Biochemist: Which surface does the binder cover? The target is a coiled coil domain-containing protein from Candidatus Accumulibacter, possibly just one domain of it, and the binder is a nanobody.

Target sequence: MSLKETKDAYIGKLKLQLDEWSADLDAIEAKARQADVEFKEKYQAKAEELRYQKTLAQGRINALQEAADDAWEELRNGSESIWGTVRQTFADAKAKFANK

Starting nanobody: QVQLVESGGGLVQAGGSLRLSCAASGRTFSIRLMGWFRQAPGKEREFVAAISTISGTTYYADSVKGRFTISRDNAKNTVYLQMNSLKPEDTAVYYCAAGLSGSLFYDDPELYDYWGQGTQVTVSS

Folding the sequences together gives this model.
Amino acid sequence: MSLKETKDAYIGKLKLQLDEWSADLDAIEAKARQADVEFKEKYQAKAEELRYQKTLAQGRINALQEAADDAWEELRNGSESIWGTVRQTFADAKAKFANK
Amino acid sequence: QVQLVESGGGLVQAGGSLRLSCAASGRTFSIRLMGWFRQAPGKEREFVAAISTISGTTYYADSVKGRFTISRDNAKNTVYLQMNSLKPEDTAVYYCAAGLSGSLFYDDPELYDYWGQGTQVTVSS
């Protein structure tokens, strides 16, 4: 018998990750507000992309919270590629700006 | 909404050590980043160290790597800067800062929302 991760424990992990991504997005948005005109559009465009990705991640969390206990693990497995795409998009953005 | 109070500064001989403390009060739950900056007379404020309150990841200016350590206590309302092997070039007013944004731009003072009043560190040769 394998140990089964509880629905609440799994969602808690996702919420923590989303909080970290939200903090990074907030930093990019703050930078966009202070950036010189020639760089402002670049920060704004990245923020828009990441806002969309954050919305996708939040949507997956909401769907998991609403799922019946006997269906949530299948929904979890089906959500992995969406979550992976969001993770990669945030990682790419972080790497892009870390070159300071 | 957030107040930061530094302590622990003073006069120390080169090669010595000091430990700075920064106590945060108010709406501390909203803080995502805490850092230390310093300003010497006639110079611009420069980044020293930062710690993410989300991940615990630490960041350091090249000039202090290996000599300074930033840490945060279990209550998560106080950060420390342990300064070892101090040099006269470390003489400055040290400021604690807190940011509501994440650590992506940890060395940019404009991304920190709250600042302490500063504590003087003087390193004699």

Structural biologist: A mostly helical surface, running from D19 to Q34 and taking in Y43 and the target's C-terminal end. The nanobody meets it mainly with CDR3, helped by CDR1 and CDR2. Numbering is sequential along each chain, with no antibody scheme. All the structures are predicted, and every effect comes from comparing modelled interfaces, with nothing measured.

Biochemist: Each design mutates the current lead, initially the starting nanobody. What does R32K+L104V do?

Structural biologist: It comes out far behind in the prediction. Originally, R32 in CDR1 forms a salt bridge with the target's D19 and touches A23, while L104 in CDR3 lies against I28, K94 and F97. The mutant has no reliable placement on the target. Lysine keeps the charge without arginine's broad hydrogen-bonding head, and valine has less reach than leucine, so either could be responsible.

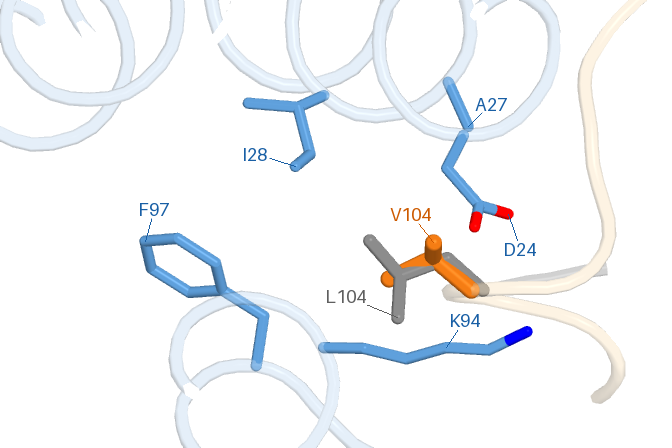
L104V near target residues I28, K94 and F97, with the old side chain in gray, the new one in orange and the target's residues in blue. Each close-up shows one of several predicted models, with close polar atoms joined by dashes; the discussion ignores those that don't recur across predictions.

Biochemist: What about I54E+D107L?

Structural biologist: That pair is computed to be strongly unfavorable, and the binding mode becomes uncertain. I54 in CDR2 rests against the target's E20, where a glutamate could be repelled. D107 in CDR3 makes a salt bridge with the target's K100, which leucine cannot do. The two effects can't be separated.

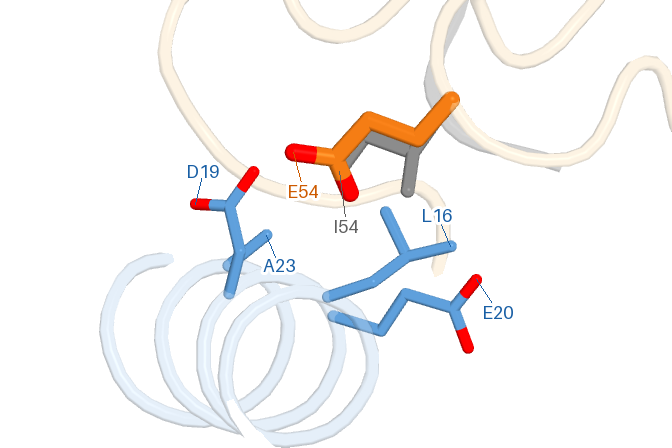
I54E near target residues D19, E20 and A23, with the variant laid onto the earlier design's pose.

Biochemist: And F105I, in CDR3?

Structural biologist: The design falls far behind, without a dependable predicted complex. The nanobody's F105 sits among A27, I28, K31, Y43 and F97 of the target. Isoleucine is also hydrophobic, but it probably cannot fill that space as a flat ring does.

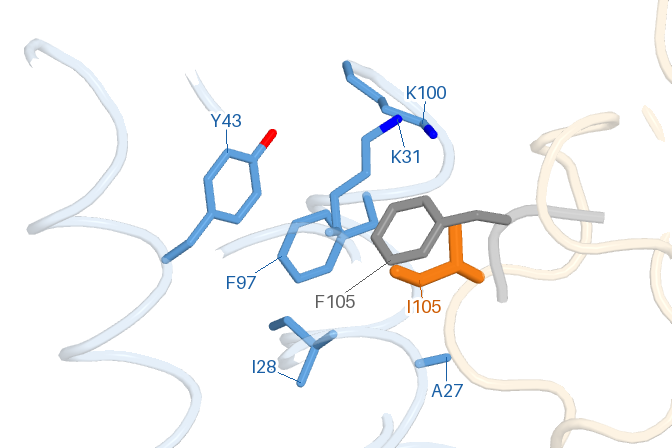
F105I among target residues A27, I28, K31, Y43 and F97.

Biochemist: How does L104A+L111N fare?

Structural biologist: It is very unfavorable in the prediction, which settles on no clear arrangement. Alanine removes most of the side chain that meets the target's I28, K94 and F97. Asparagine puts a polar amide where L111, also in CDR3, covers the target's A30. Either loss of nonpolar surface might matter.

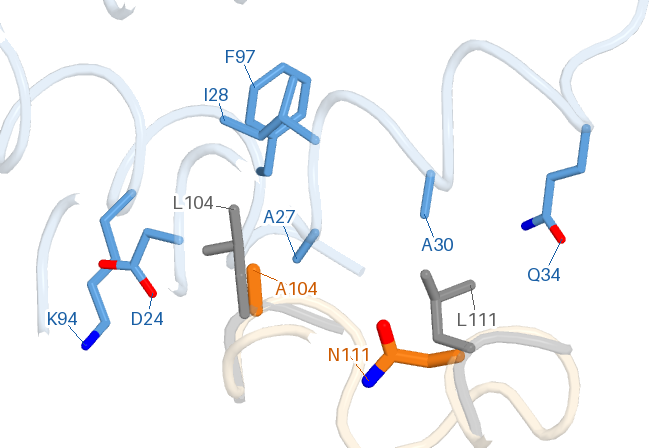
L104A+L111N near target residues I28, A30, K94 and F97, with the variant laid onto the earlier design's pose.

Biochemist: What happens with L111T alone?

Structural biologist: This comes out far behind too, with the nanobody's position uncertain. Threonine is shorter and more polar than leucine, so it is presumably a poor cover for the methyl group of the target's A30.

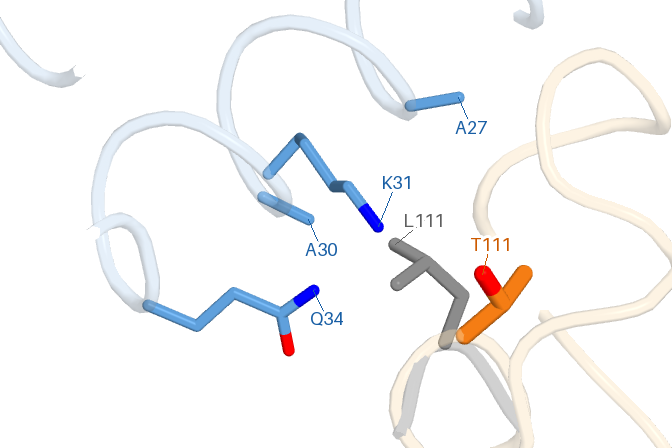
L111T near target residues A30, K31 and Q34, with the variant laid onto the earlier design's pose.

Biochemist: And S55P, in CDR2?

Structural biologist: It is computed to be highly unfavorable and yields no trustworthy complex. S55 only grazes the target's E20, so its contacts hardly explain that. Proline restricts the backbone and removes an amide hydrogen, which may distort the loop.

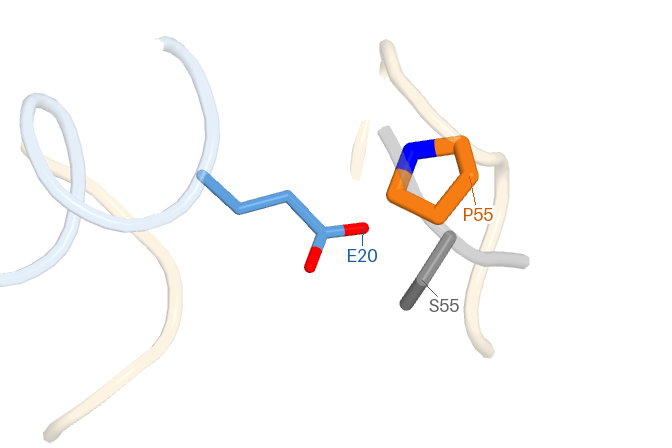
S55P near target residue E20.

Biochemist: What does L104F give?

Structural biologist: A design that comes out behind in the prediction. The ring keeps leucine's contacts with the target's I28, K94 and F97 and adds D24 and A93. Those contacts don't explain the setback, though phenylalanine offers the carboxylate of D24 no hydrogen bond.

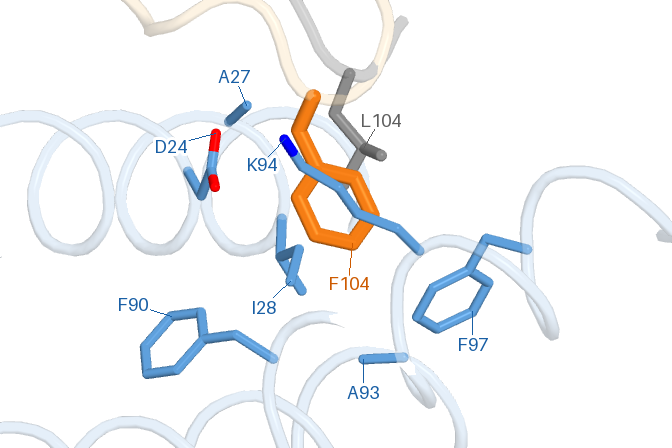
L104F among target residues D24, I28, A93, K94 and F97.

Biochemist: And L104W?

Structural biologist: That comes out ahead and becomes the current lead. Tryptophan keeps I28 and K94, gives up F97, and reaches the target's D24, L50, A93 and A98. It hydrogen bonds to D24, and its backbone pairs with that of N99. Nearby, the nanobody's Y106 now touches K100 and its D107 hydrogen bonds to N99. The indole probably suits this site because it combines a broad nonpolar face with an NH donor.

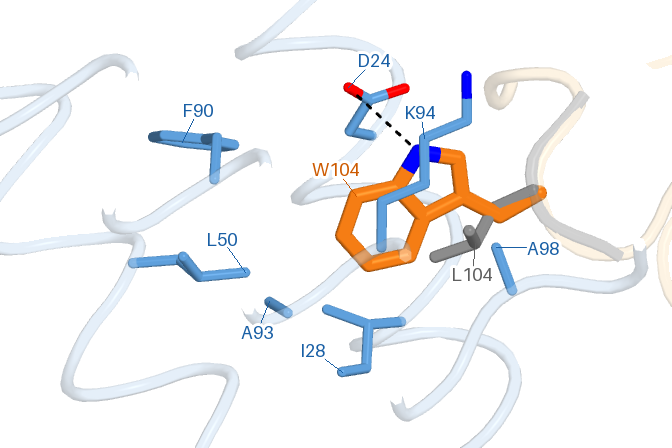
L104W among target residues D24, I28, L50, A93, K94 and A98.

Biochemist: With W104 in place, what does S101T do in CDR3?

Structural biologist: It is computed to be favorable, so it joins W104 in the current lead. Threonine touches the target's D26 and A27, just as serine does in the preceding lead, while the nanobody's W104 gains contact with F90. The extra methyl may steady the loop or fit the helix more closely.

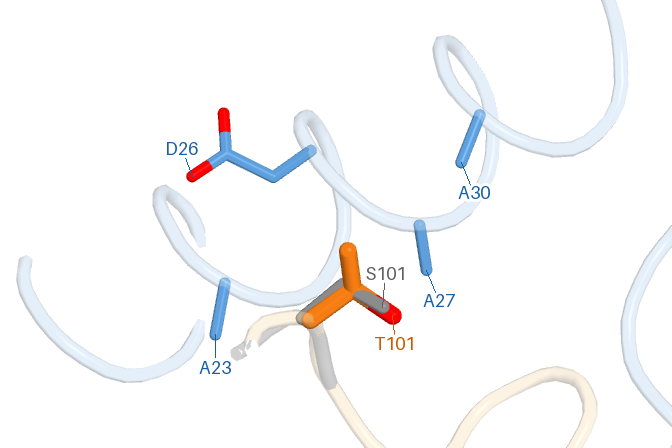
S101T near target residues D26 and A27.

Biochemist: How about L111Y?

Structural biologist: The prediction puts it far behind and cannot place the nanobody with any certainty. Leucine's nonpolar contact with the target's A30 may be hard to reproduce with a longer side chain ending in a hydroxyl.

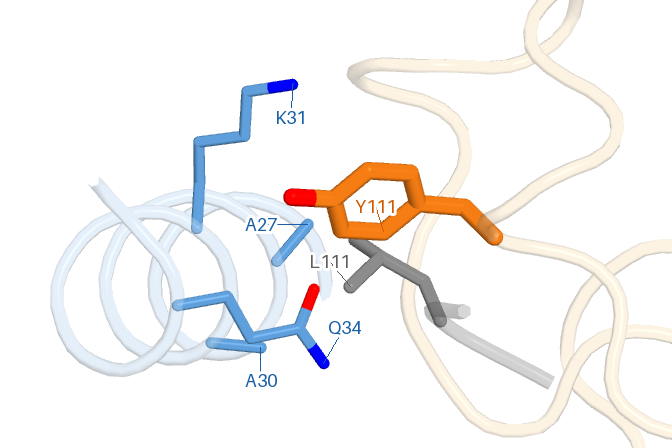
L111Y near target residues A30, K31 and Q34.

Biochemist: What about Y106R+D107T, both in CDR3?

Structural biologist: The pair comes out ahead, and both are carried into the current lead. Beforehand, Y106 leans on the target's N99 and D107 hydrogen bonds to it. Now R106 makes a backbone hydrogen bond to N99 and also bonds to the backbone of K100. T107 keeps a hydrogen bond to N99, adds one through the backbone and nestles against it. This probably secures the target's tail, though neither mutation can be credited alone.

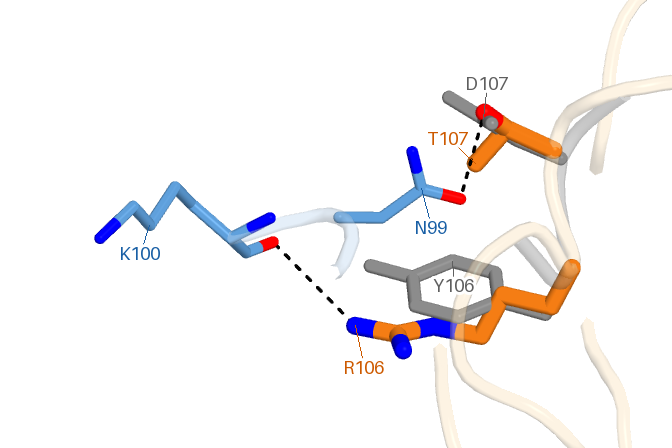
Y106R+D107T beside target residues N99 and K100.

Biochemist: And L111F?

Structural biologist: It comes out about level, so the lead keeps leucine. Phenylalanine still covers the target's A30 and extends to K31 and Q34. However, the nanobody's W104 loses F90, its F105 loses Y43, and its D108 loses a salt bridge with K31. Gains and losses seem to cancel. The contrast with tyrosine, though on an earlier lead, suggests that this position prefers a purely nonpolar side chain.

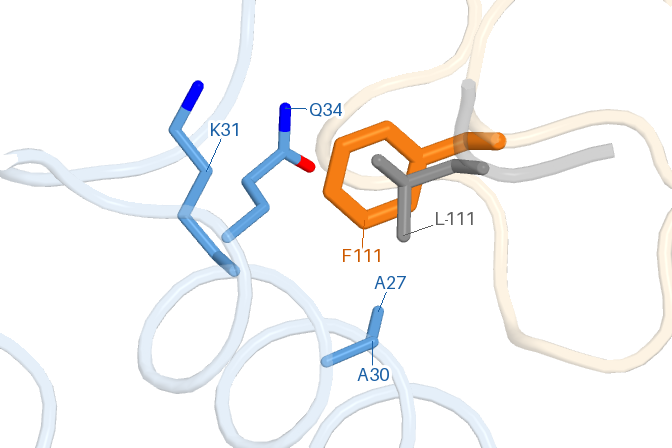
L111F near target residues A30, K31 and Q34.

Biochemist: Back in CDR2, what does S52A do?

Structural biologist: The computed effect is essentially neutral, and the lead keeps serine. S52 just brushes the target's E20, and alanine makes no consistent contact. The hydroxyl appears to contribute little.

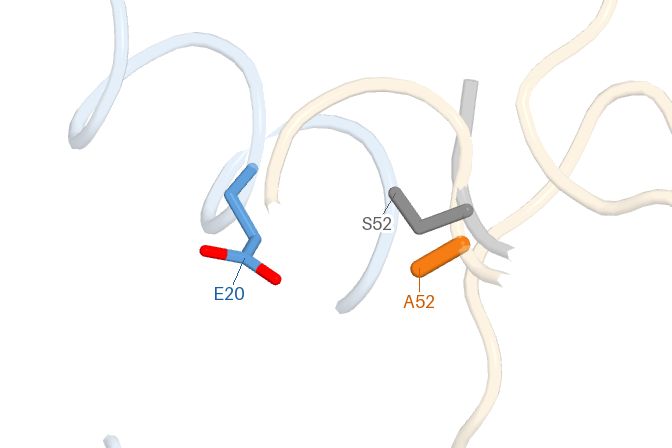
S52A near target residue E20.

Biochemist: What of W104Y?

Structural biologist: It is computed to be strongly unfavorable. Tyrosine touches the target's D24, I28, A93, K94 and F97 and hydrogen bonds to the backbone of F90, while the nanobody's S103 gains a backbone bond to D24. But tryptophan's own bonds to D24 and N99 disappear, along with its reach to L50 and A98. R106 and T107 also lose their backbone-mediated bonds to the tail. The indole's shape seems to position the neighboring part of CDR3 as well.

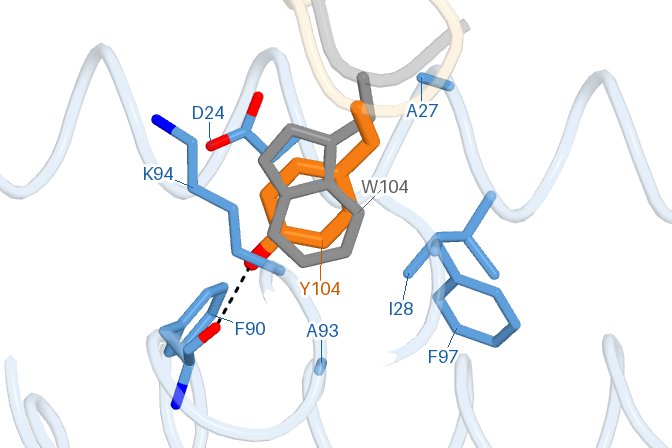
W104Y among target residues D24, I28, F90, A93, K94 and F97.

Biochemist: And S52F?

Structural biologist: That design comes out far behind. Where serine scarcely meets the target, phenylalanine presses against E20 and A23, and the nanobody's S103 and W104 gain backbone hydrogen bonds to D24. Yet I54 loses the target's E20, and T101 loses D26 and A27. Since alanine is tolerated, the likely problem is bulk that pushes other residues off the helix.

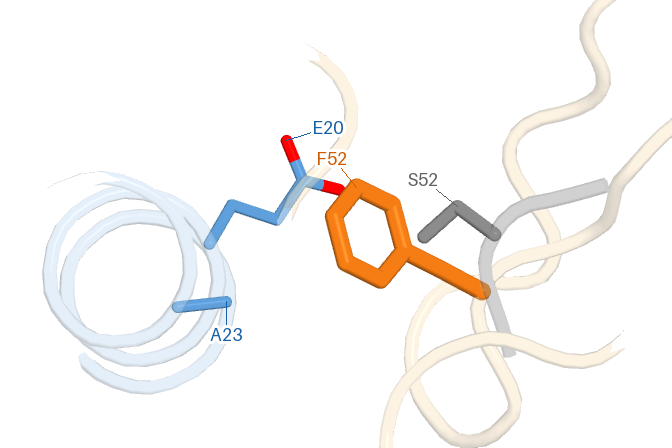
S52F near target residues E20 and A23.

Biochemist: How does R106L compare with the lead?

Structural biologist: It trails by a wide margin in the prediction. Arginine's hydrogen bonds to the target's N99 and K100 give way to a glancing contact with N99, and the neighboring T107 loses its backbone bond to N99. Leucine's side chain cannot donate a hydrogen bond, which may leave the tail less well held.

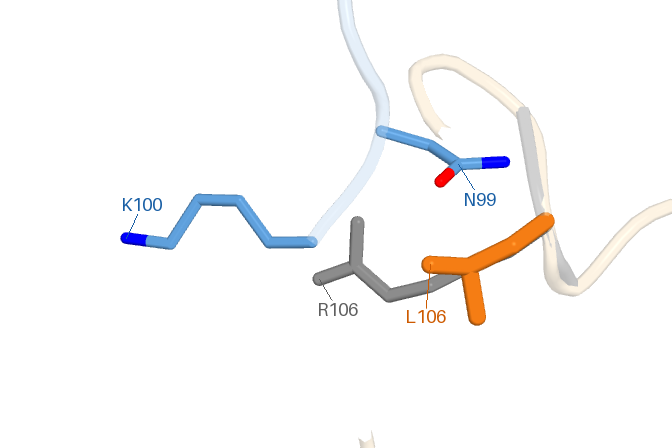
R106L beside target residues N99 and K100.

Biochemist: And R106V?

Structural biologist: Valine is also computed to be very unfavorable. It keeps the backbone bond to the target's N99 but loses the bond to K100. The nanobody's T107 loses its hydrogen bonds to N99, and F105 loses contact with Y43. Both aliphatic replacements suggest that arginine's long, polar side chain supports this network.

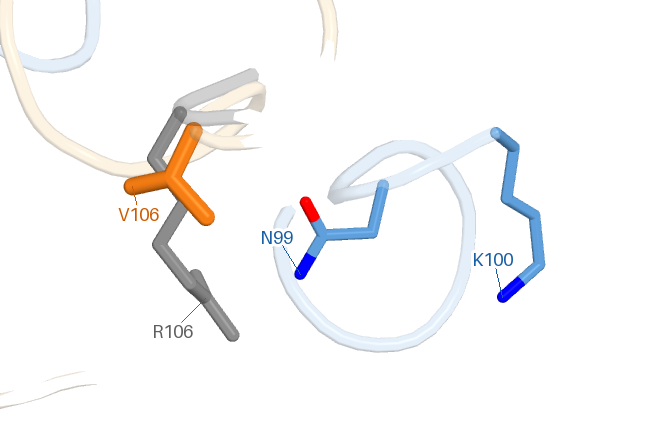
R106V beside target residues N99 and K100.

Biochemist: What does G102T do in CDR3?

Structural biologist: It puts the design far behind in the prediction. G102 makes a backbone-to-backbone hydrogen bond with the target's A23. Threonine trades that for contact with A23 and D24 and a hydrogen bond to D24, and the nanobody's L111 picks up K31. Meanwhile I54 loses the target's D19 and E20, and T101 loses D26. Glycine probably lets the loop approach the helix more closely than threonine allows.

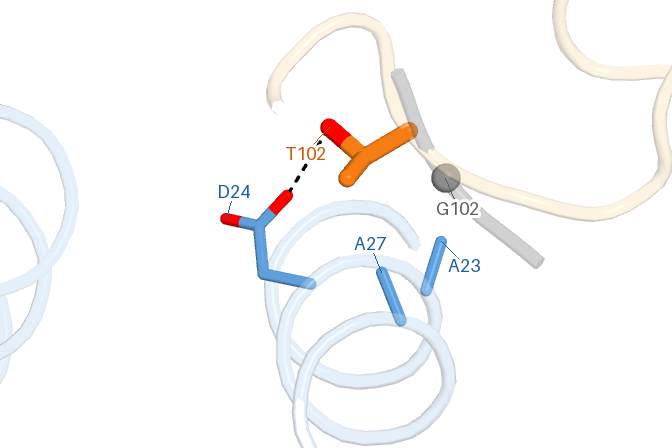
G102T near target residues A23, D24 and A27.

Biochemist: And R32I, in CDR1?

Structural biologist: It is computed to be unfavorable. In the current lead, R32 lies against the target's A23 and forms its salt bridge with D26. Isoleucine only skims A23 and has no charge to offer this acidic stretch, which plausibly explains the loss.

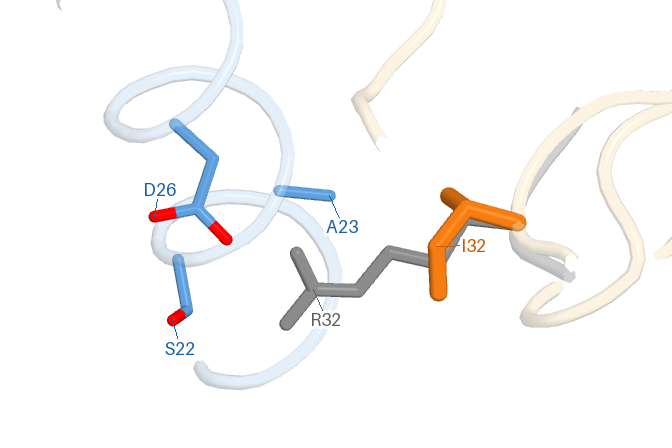
R32I near target residues S22, A23 and D26.

Biochemist: Which design is best overall?

Structural biologist: The one carrying S101T+L104W+Y106R+D107T. It comes out far ahead of the starting nanobody, with a confidently predicted interface, although whether it really binds is unknown.

Final nanobody: QVQLVESGGGLVQAGGSLRLSCAASGRTFSIRLMGWFRQAPGKEREFVAAISTISGTTYYADSVKGRFTISRDNAKNTVYLQMNSLKPEDTAVYYCAAGLTGSWFRTDPELYDYWGQGTQVTVSS

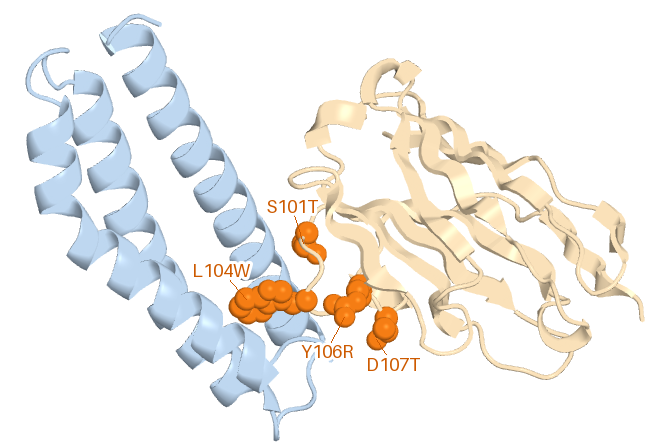
The whole final complex, with the target in pale blue, the binder in pale orange and the side chains that differ from the start as orange spheres.

Biochemist: So what does this target want from a binder?

Structural biologist: The predictions favor an aromatic core in CDR3. The binder's W104 reaches the target's L50, F90, A93, K94 and A98 while hydrogen bonding to D24, and F105 fills the space by I28, Y43 and F97. Just before them, T101 and G102 lie close against the helix. Just after, R106 and T107 supply hydrogen bonds to the target's N99 and K100.

Around that core, the favored design pairs the binder's R32 with the target's D26, and its D108 with K31. I54 and S55 meet E20, position 52 stays small, and leucine or phenylalanine at 111 covers A30.

The predictions argue against smaller side chains at 104 or 105, aliphatic ones at 32 or 106, polar ones at 111, proline at 55, and added bulk at 52 or 102. They favor a new contact only when the rest of the interface stays largely in place.